Q: How does a nanobody grip a site where greasy side chains lie among charged ones, across strands and helices? The target is a KTSC domain-containing protein from the Rhizobium/Agrobacterium group.

Target sequence: MTIRVELRSKLVEAASYEDAAQLMRVYLTNGQMRDYVEVPRTVFEQLVGARSAGHYFMEHIRGRFRHPD

Starting nanobody: QVQLVESGGGSVQAGGSLRLSCAASGSISSLPSMAWFRQAPGKGREGVAVIGSNKLYDDAVKGRFTISQDNAKNTLYLQMNSLKPEDTAMYYCAATTRGGFLLELLFGKEADYWGQGTQVTVSS

Co-folded model of the target and the binder:
């Protein structure tokens, strides 16, 4: 099961989360897509609920979680 | 204490629509999060949609299903459009008293209250 949310921020257009794999995919407004593994549910929920999804991404996700091998 | 009762299930051909209702015995305004789950034959129960501070959907149903609630009628709804045979399942209403717990309800199945379920059958 995967959840996808449109965030429509300046940097982050959307994000998706697959709970079984703890996999988060971030869709950037420049058309790039970034995958992160070992992401807790709480991190995805905080991104979705943030006042600025772009700021949350920059501060708490980018460079904080491993990419898939 | 809250009791949840689902209704509105039935049989429909692919492409059809159904609207599920979940009537609550207590005020749903005191329940920070409510959700719909489904269980297909031979499979585990899985989250479909959750409503609370946000609305979140299984990607498989997004754009086709809409979760909503009517506090005046004390009822949770699931509008199901463009139904497919793979949507065939027993559908359950669930609720939690804990705020900010959308994903724990949806993925963790951490609900304080569950309904009995209503069957949805979609034929090709």
């Amino acid at each position: 099961m995967t959840i996808r949310v449109e965030l429509r921020s300046k940097l982050v257009e959307a994000a998706s989360y697959e709970d079984a794999a703890q996999l988060m995919r971030v869709y950037l407004t420049n058309g790039q897509m970034r995958d992160y593994v070992e992401v807790p549910r709480t991190v995805f929920e905080q991104l979705v609920g943030a006042r600025s999804a772009g700021h949350y991404f920059m501060e708490h996700i980018r460079g904080r979680f491993r990419h898939p091998d | 204490q809250v009791q949840l009762v689902e209704s509105g299930g039935g049989s429909v051909q692919a492409g059809g629509s159904l609207r599920l209702s979940c009537a609550a015995s207590g005020s749903i305004s005191s329940l920070p999060s409510m959700a719909w789950f489904r269980q297909a034959p031979g499979k585990g129960r899985e989250g479909v949609a959750v409503i609370g501070s946000n609305k979140l959907y299984d990607d498989a149903v997004k754009g086709r299903f809409t979760i909503s609630q009517d506090n005046a009628k004390n009822t949770l709804y699931l509008q199901m459009n463009s139904l497919k045979p793979e949507d065939t399942a027993m559908y359950y209403c669930a609720a939690t008293t804990r705020g900010g717990f959308l994903l724990e309800l949806l993925f963790g199945k951490e609900a304080d209250y569950w309904g009995q379920g209503t069957q949805v059958t979609v034929s090709s």

A: It has to cover the greasy surface while satisfying nearby polar groups. All structures and binding effects here are computed predictions, not measurements. Numbering is sequential along each chain, and each variant changes the parent, the best binder so far.

Q: In the binder's CDR3, Phe107 rests against target Met1, Ile3, Tyr17, Asp19 and Arg41. Is F107I predicted to improve on the parent?

A: No, it is a predicted step backward, with no reliable pose. Isoleucine, shorter and branched near the backbone, may fit this patch poorly.

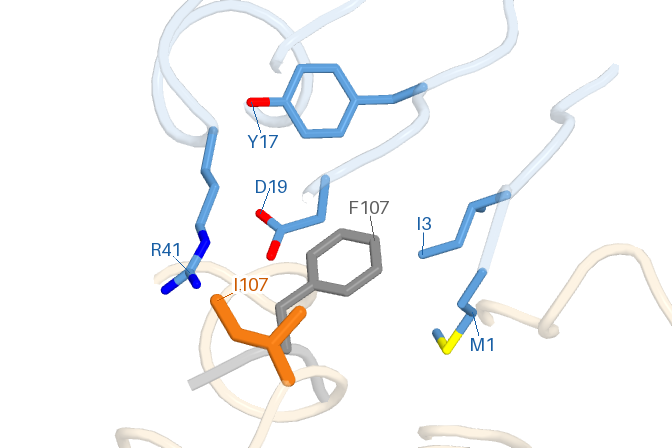
F107I on the parent's pose, by target Met1, Ile3 and Arg41, with the old side chain gray, the new orange and target residues blue. The close-ups each come from a single predicted structure, whose polar contacts are dashed; a bond that most other predictions lack is treated as absent in the text.

Q: CDR2's Asn54 only grazes target Val48. Is N54R likely to make the binder stickier?

A: Yes, likely stickier, and it becomes the parent. Arginine lies along target Val5, Leu7 and Val48 and hydrogen-bonds to Val48's backbone, while binder Tyr57 gains a backbone bond with target Arg4. Its reach and polar tip probably both help.

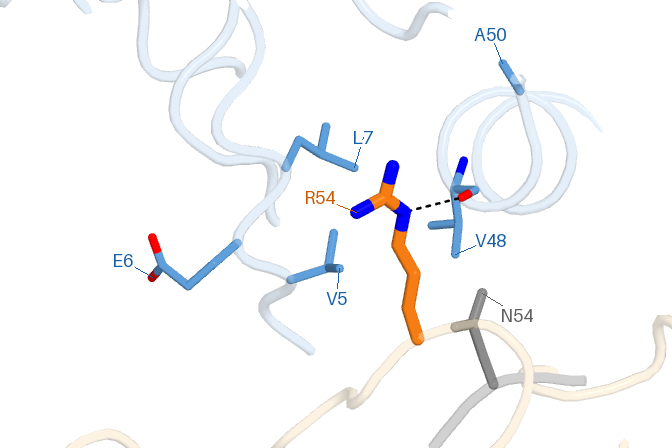
N54R with target Val5, Leu7 and Val48.

Q: CDR2's Asp58 touches target Met1. Would D58Y be preferred over the parent?

A: No, the parent is predicted to bind far better. The variant has no dependable placement, perhaps because the ring is too bulky here.

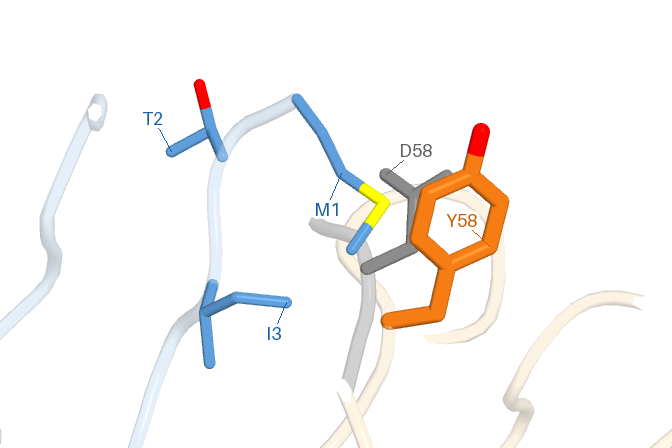
D58Y with target Met1, Thr2 and Ile3.

Q: CDR3's Leu102 makes a backbone hydrogen bond to target Glu45. Can L102F out-bind the parent?

A: No, it is predicted to fall short, and its pose is uncertain. A ring might disturb the loop that presents this bond.

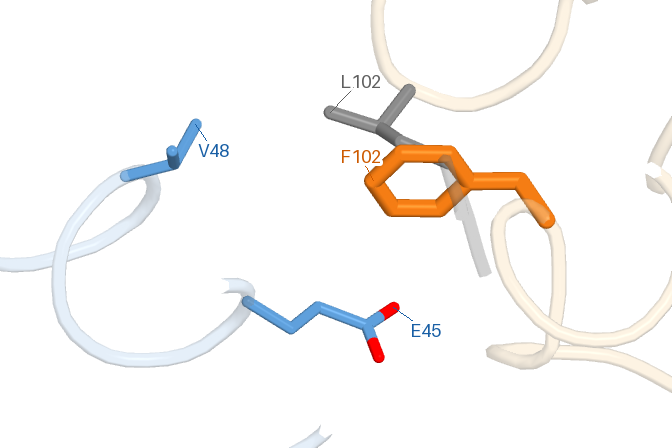
L102F with target Glu45 and Val48.

Q: The backbones of binder Tyr57 and Phe101 bond to target Arg4 and Glu45, respectively. Would you expect Y57M+F101D to help engagement?

A: No, it should hinder it, and no convincing pose emerges. Aspartate may repel target Glu45, but neither change is tested alone.

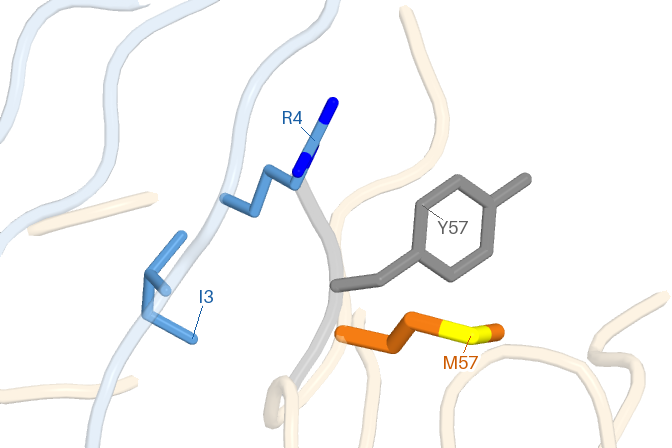
Y57M with target Ile3 and Arg4.

Q: CDR3's Leu103 nestles against target Arg41, Phe44 and Glu45. Is L103R expected to enhance or reduce affinity?

A: It is expected to reduce it greatly, leaving no trustworthy pose. A long, charged side chain probably suits neither the target's Phe44 ring nor its positive Arg41.

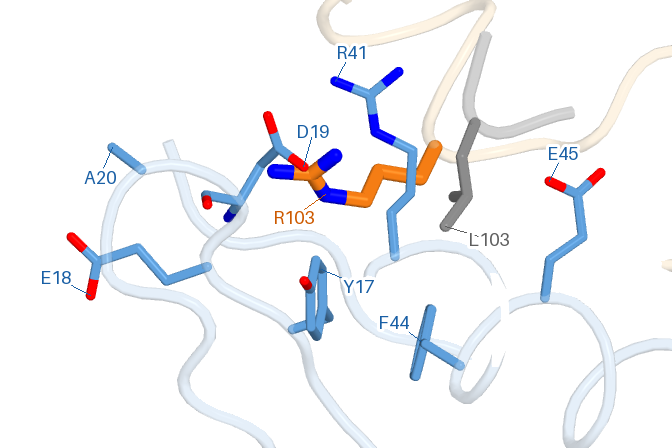
L103R on the parent's pose, by target Arg41, Phe44 and Glu45.

Q: In the binder, CDR1's Ser33 has no steady contact, Lys55 brushes target Arg4 and Val5, and Tyr57 pairs backbones with Arg4. Is S33A+K55R+Y57T a predicted improvement?

A: Yes, a predicted improvement, and all three carry forward. Binder Ala33 and Arg55 contribute little contact, while Thr57 keeps the pairing. Binder Arg54 adds a bond to target Leu7's backbone, and Leu103 replaces Phe101 in bonding to target Glu45. Threonine favors strands, which may help, but the credit cannot be divided.

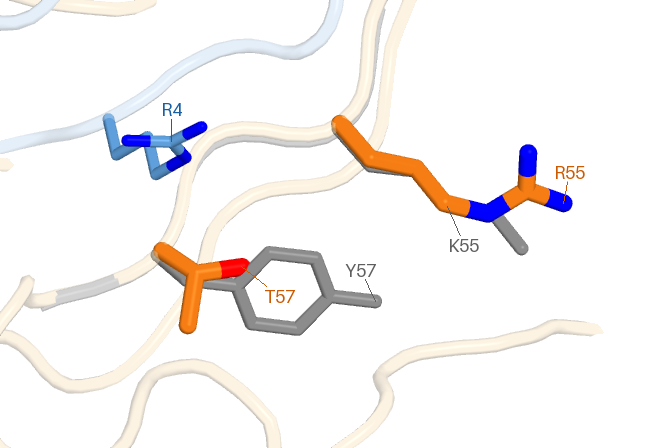
Y57T and K55R with target Arg4.

Q: Binder Leu103 meets target Arg41, Phe44 and Glu45, and binder Phe107 covers the patch around target Met1 and Ile3. Is L103V+F107M likely to be stickier?

A: Yes, likely much stickier, making it the parent. Valine keeps leucine's contacts, and methionine keeps phenylalanine's except target Tyr17. Binder Glu104 gains a backbone bond to target Glu45, despite their like charges. Slimmer side chains may let CDR3 settle better, though neither change is isolated.

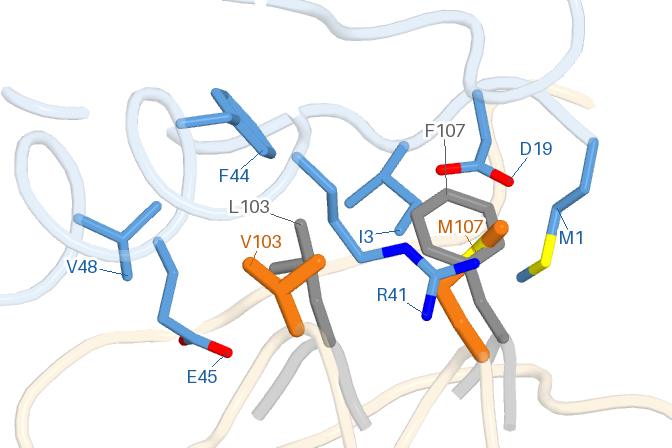
L103V and F107M with target Met1, Ile3, Arg41, Phe44 and Glu45.

Q: CDR2's Leu56 sits against target Ile3 and Val5. Would L56I be preferred?

A: No, the parent is predicted to bind better. Isoleucine keeps both contacts, and it and binder Val103 now reach target Val48, so the contacts do not explain the loss.

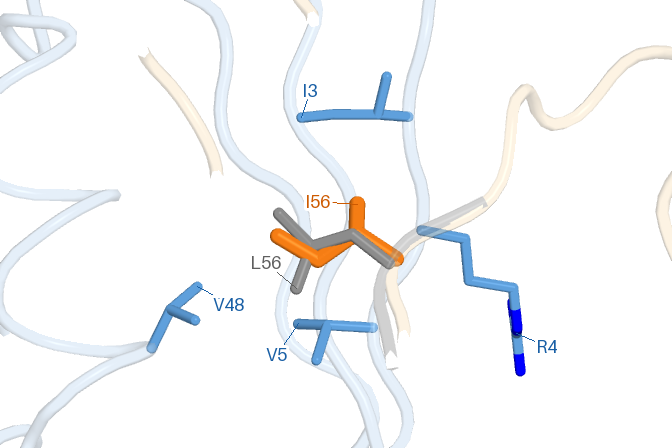
L56I with target Ile3, Val5 and Val48.

Q: Binder Phe101 now only skims target Glu45. Can F101N out-bind the parent?

A: No, the prediction is roughly a tie, so the parent stays. Asparagine hydrogen-bonds to target Glu45, but binder Leu102 and Val103 lose their backbone bonds to it. Gain and loss may cancel.

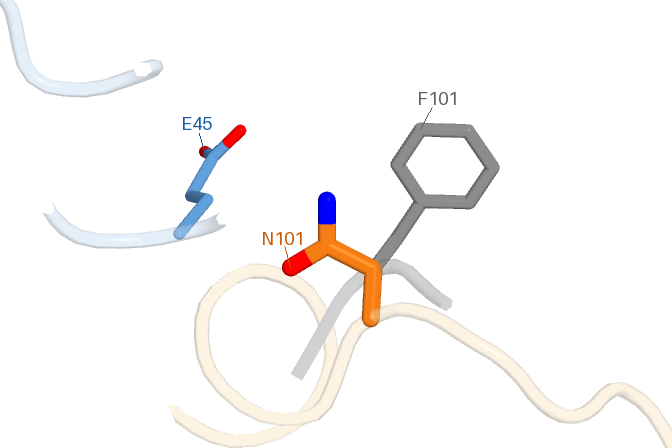
F101N with target Glu45.

Q: Binder Asp58 still touches target Met1. Would you expect D58N to help?

A: Yes, it should help, and it carries forward. Asparagine keeps that contact, so a neutral group of similar size may sit more comfortably beside methionine. The gain comes even though binder Lys109 moves near the like charge of target Arg41.

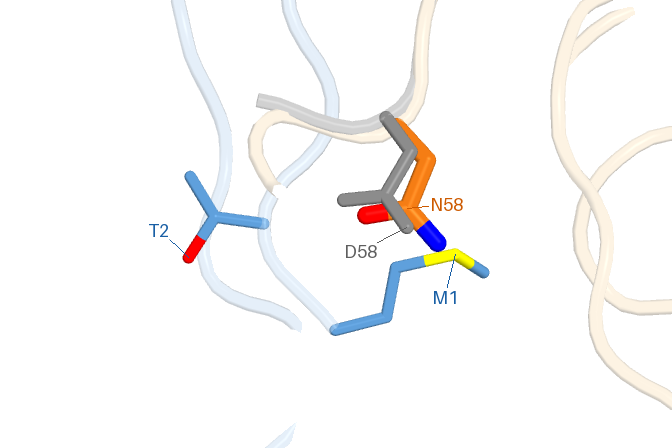
D58N with target Met1 and Thr2.

Q: With binder Asn58 against target Met1, is N58Y expected to enhance or reduce affinity?

A: It is expected to reduce it sharply. Tyrosine still touches target Met1, and binder Arg55 pairs backbones with target Glu6, but binder Leu102 and Val103 lose their bonds to target Glu45. Bulk here may tip CDR3 out of position.

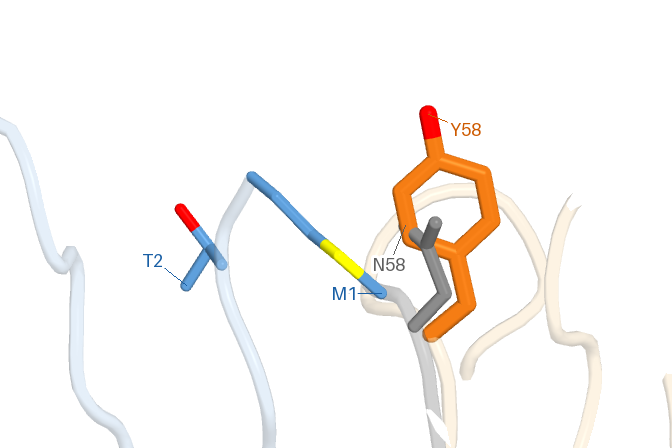
N58Y with target Met1 and Thr2.

Q: Binder Asn58 contacts target Met1, and CDR3's Gly100 just grazes target Glu45. Is N58D+G100N predicted to be an improvement?

A: No, a predicted step backward. Aspartate keeps its contact, but binder Asn100 finds no steady partner. The bonds from binder Leu102 and Val103 to target Glu45 disappear, as does binder Glu104's salt bridge with target Arg41. Undoing D58N probably costs something, and losing glycine's flexibility may too.

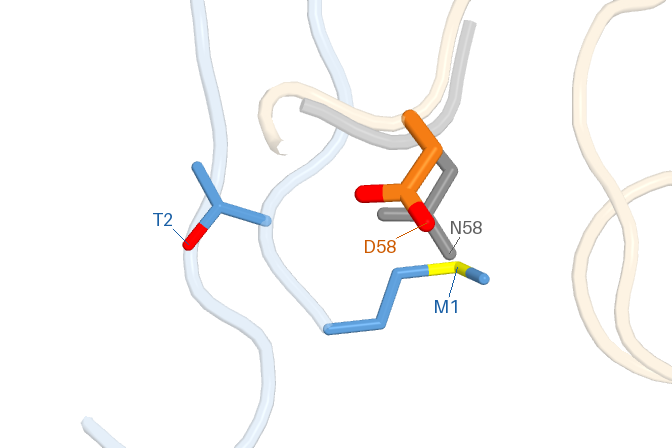
N58D with target Met1 and Thr2.

Q: Binder Leu56 covers target Ile3 and Val5, and binder Leu106 covers target Met1 and Ile3. Binder Glu104 bonds to target Arg41 and Glu45. Is L56D+E104D+L106I likely to be stickier?

A: No, likely far less sticky, with no credible pose. Burying Asp56's charge against greasy residues is a plausible cause, though the shorter acid or the reshaped side chain at 106 could contribute.

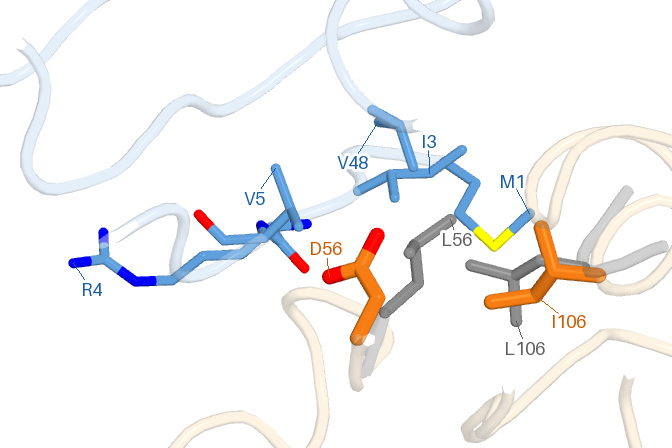
L56D and L106I on the parent's pose, by target Met1, Ile3 and Val5.

Q: Binder Arg55 lightly brushes target Arg4, Val5 and Glu6. Would R55H be preferred?

A: No, neither is predicted to bind noticeably better, and the parent stays. Histidine is just as peripheral, suggesting this side chain matters little.

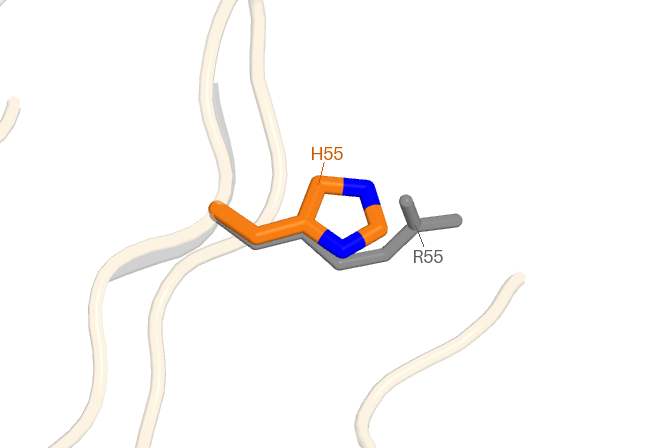
R55H, with no target residue close enough to draw.

Q: Binder Met107 lies against target Met1, Ile3, Asp19 and Arg41. Can M107L out-bind the parent?

A: No, it about ties in the prediction, so methionine stays. Leucine keeps the same contacts. Like methionine and phenylalanine, it lacks isoleucine's branch near the backbone, which may be what matters.

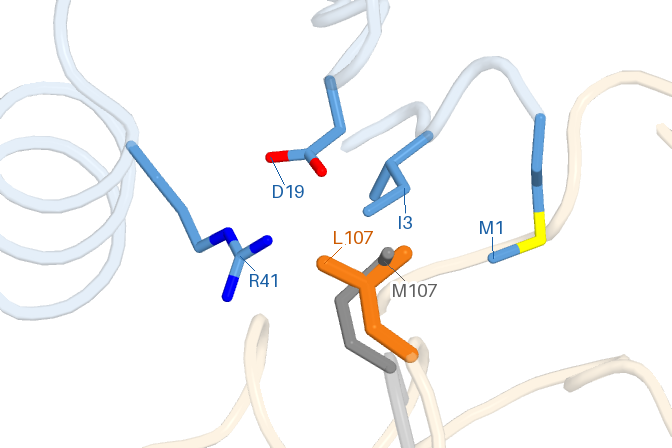
M107L with target Met1, Ile3, Asp19 and Arg41.

Q: Which design is best overall?

A: The one carrying S33A+N54R+K55R+Y57T+D58N+L103V+F107M. It has a confidently modelled interface and is predicted to bind far better than the start.

Final sequence: QVQLVESGGGSVQAGGSLRLSCAASGSISSLPAMAWFRQAPGKGREGVAVIGSRRLTNDAVKGRFTISQDNAKNTLYLQMNSLKPEDTAMYYCAATTRGGFLVELLMGKEADYWGQGTQVTVSS

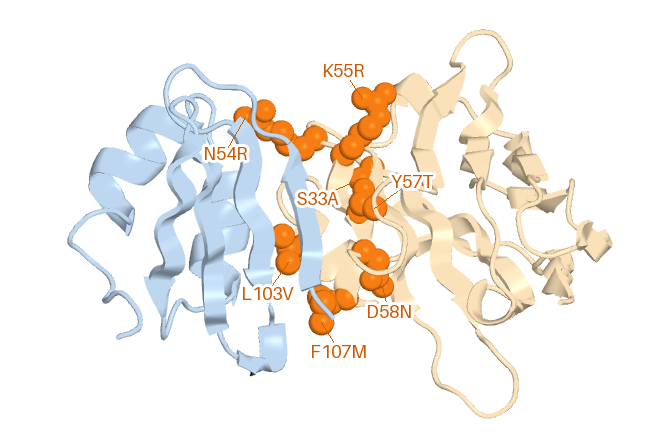
The final complex, with the target pale blue, the binder pale orange and side chains that differ from the start as orange spheres.

Q: What does this target want from a binder?

A: In CDR2, the predictions favor arginine at 54, reaching target Leu7 and Val48, leucine at 56 over target Ile3 and Val5, and a small, neutral asparagine at 58. The backbones of binder Thr57 and Asp59 pair with target Arg4 and Thr2.

In CDR3, they favor modest greasy side chains: leucine at 102, valine at 103 against target Phe44, and methionine or leucine at 107, which joins binder Leu106 over target Met1 and Ile3. The backbone of binder residues 102 to 104 holds target Glu45, and binder Glu104 bridges to target Arg41.

They disfavor bulky rings at 58 and 102, isoleucine at 56 and 107, arginine at 103 and, less certainly, acids at 56 and 101. A new contact appears to be worth little if it costs the backbone bonds to target Glu45.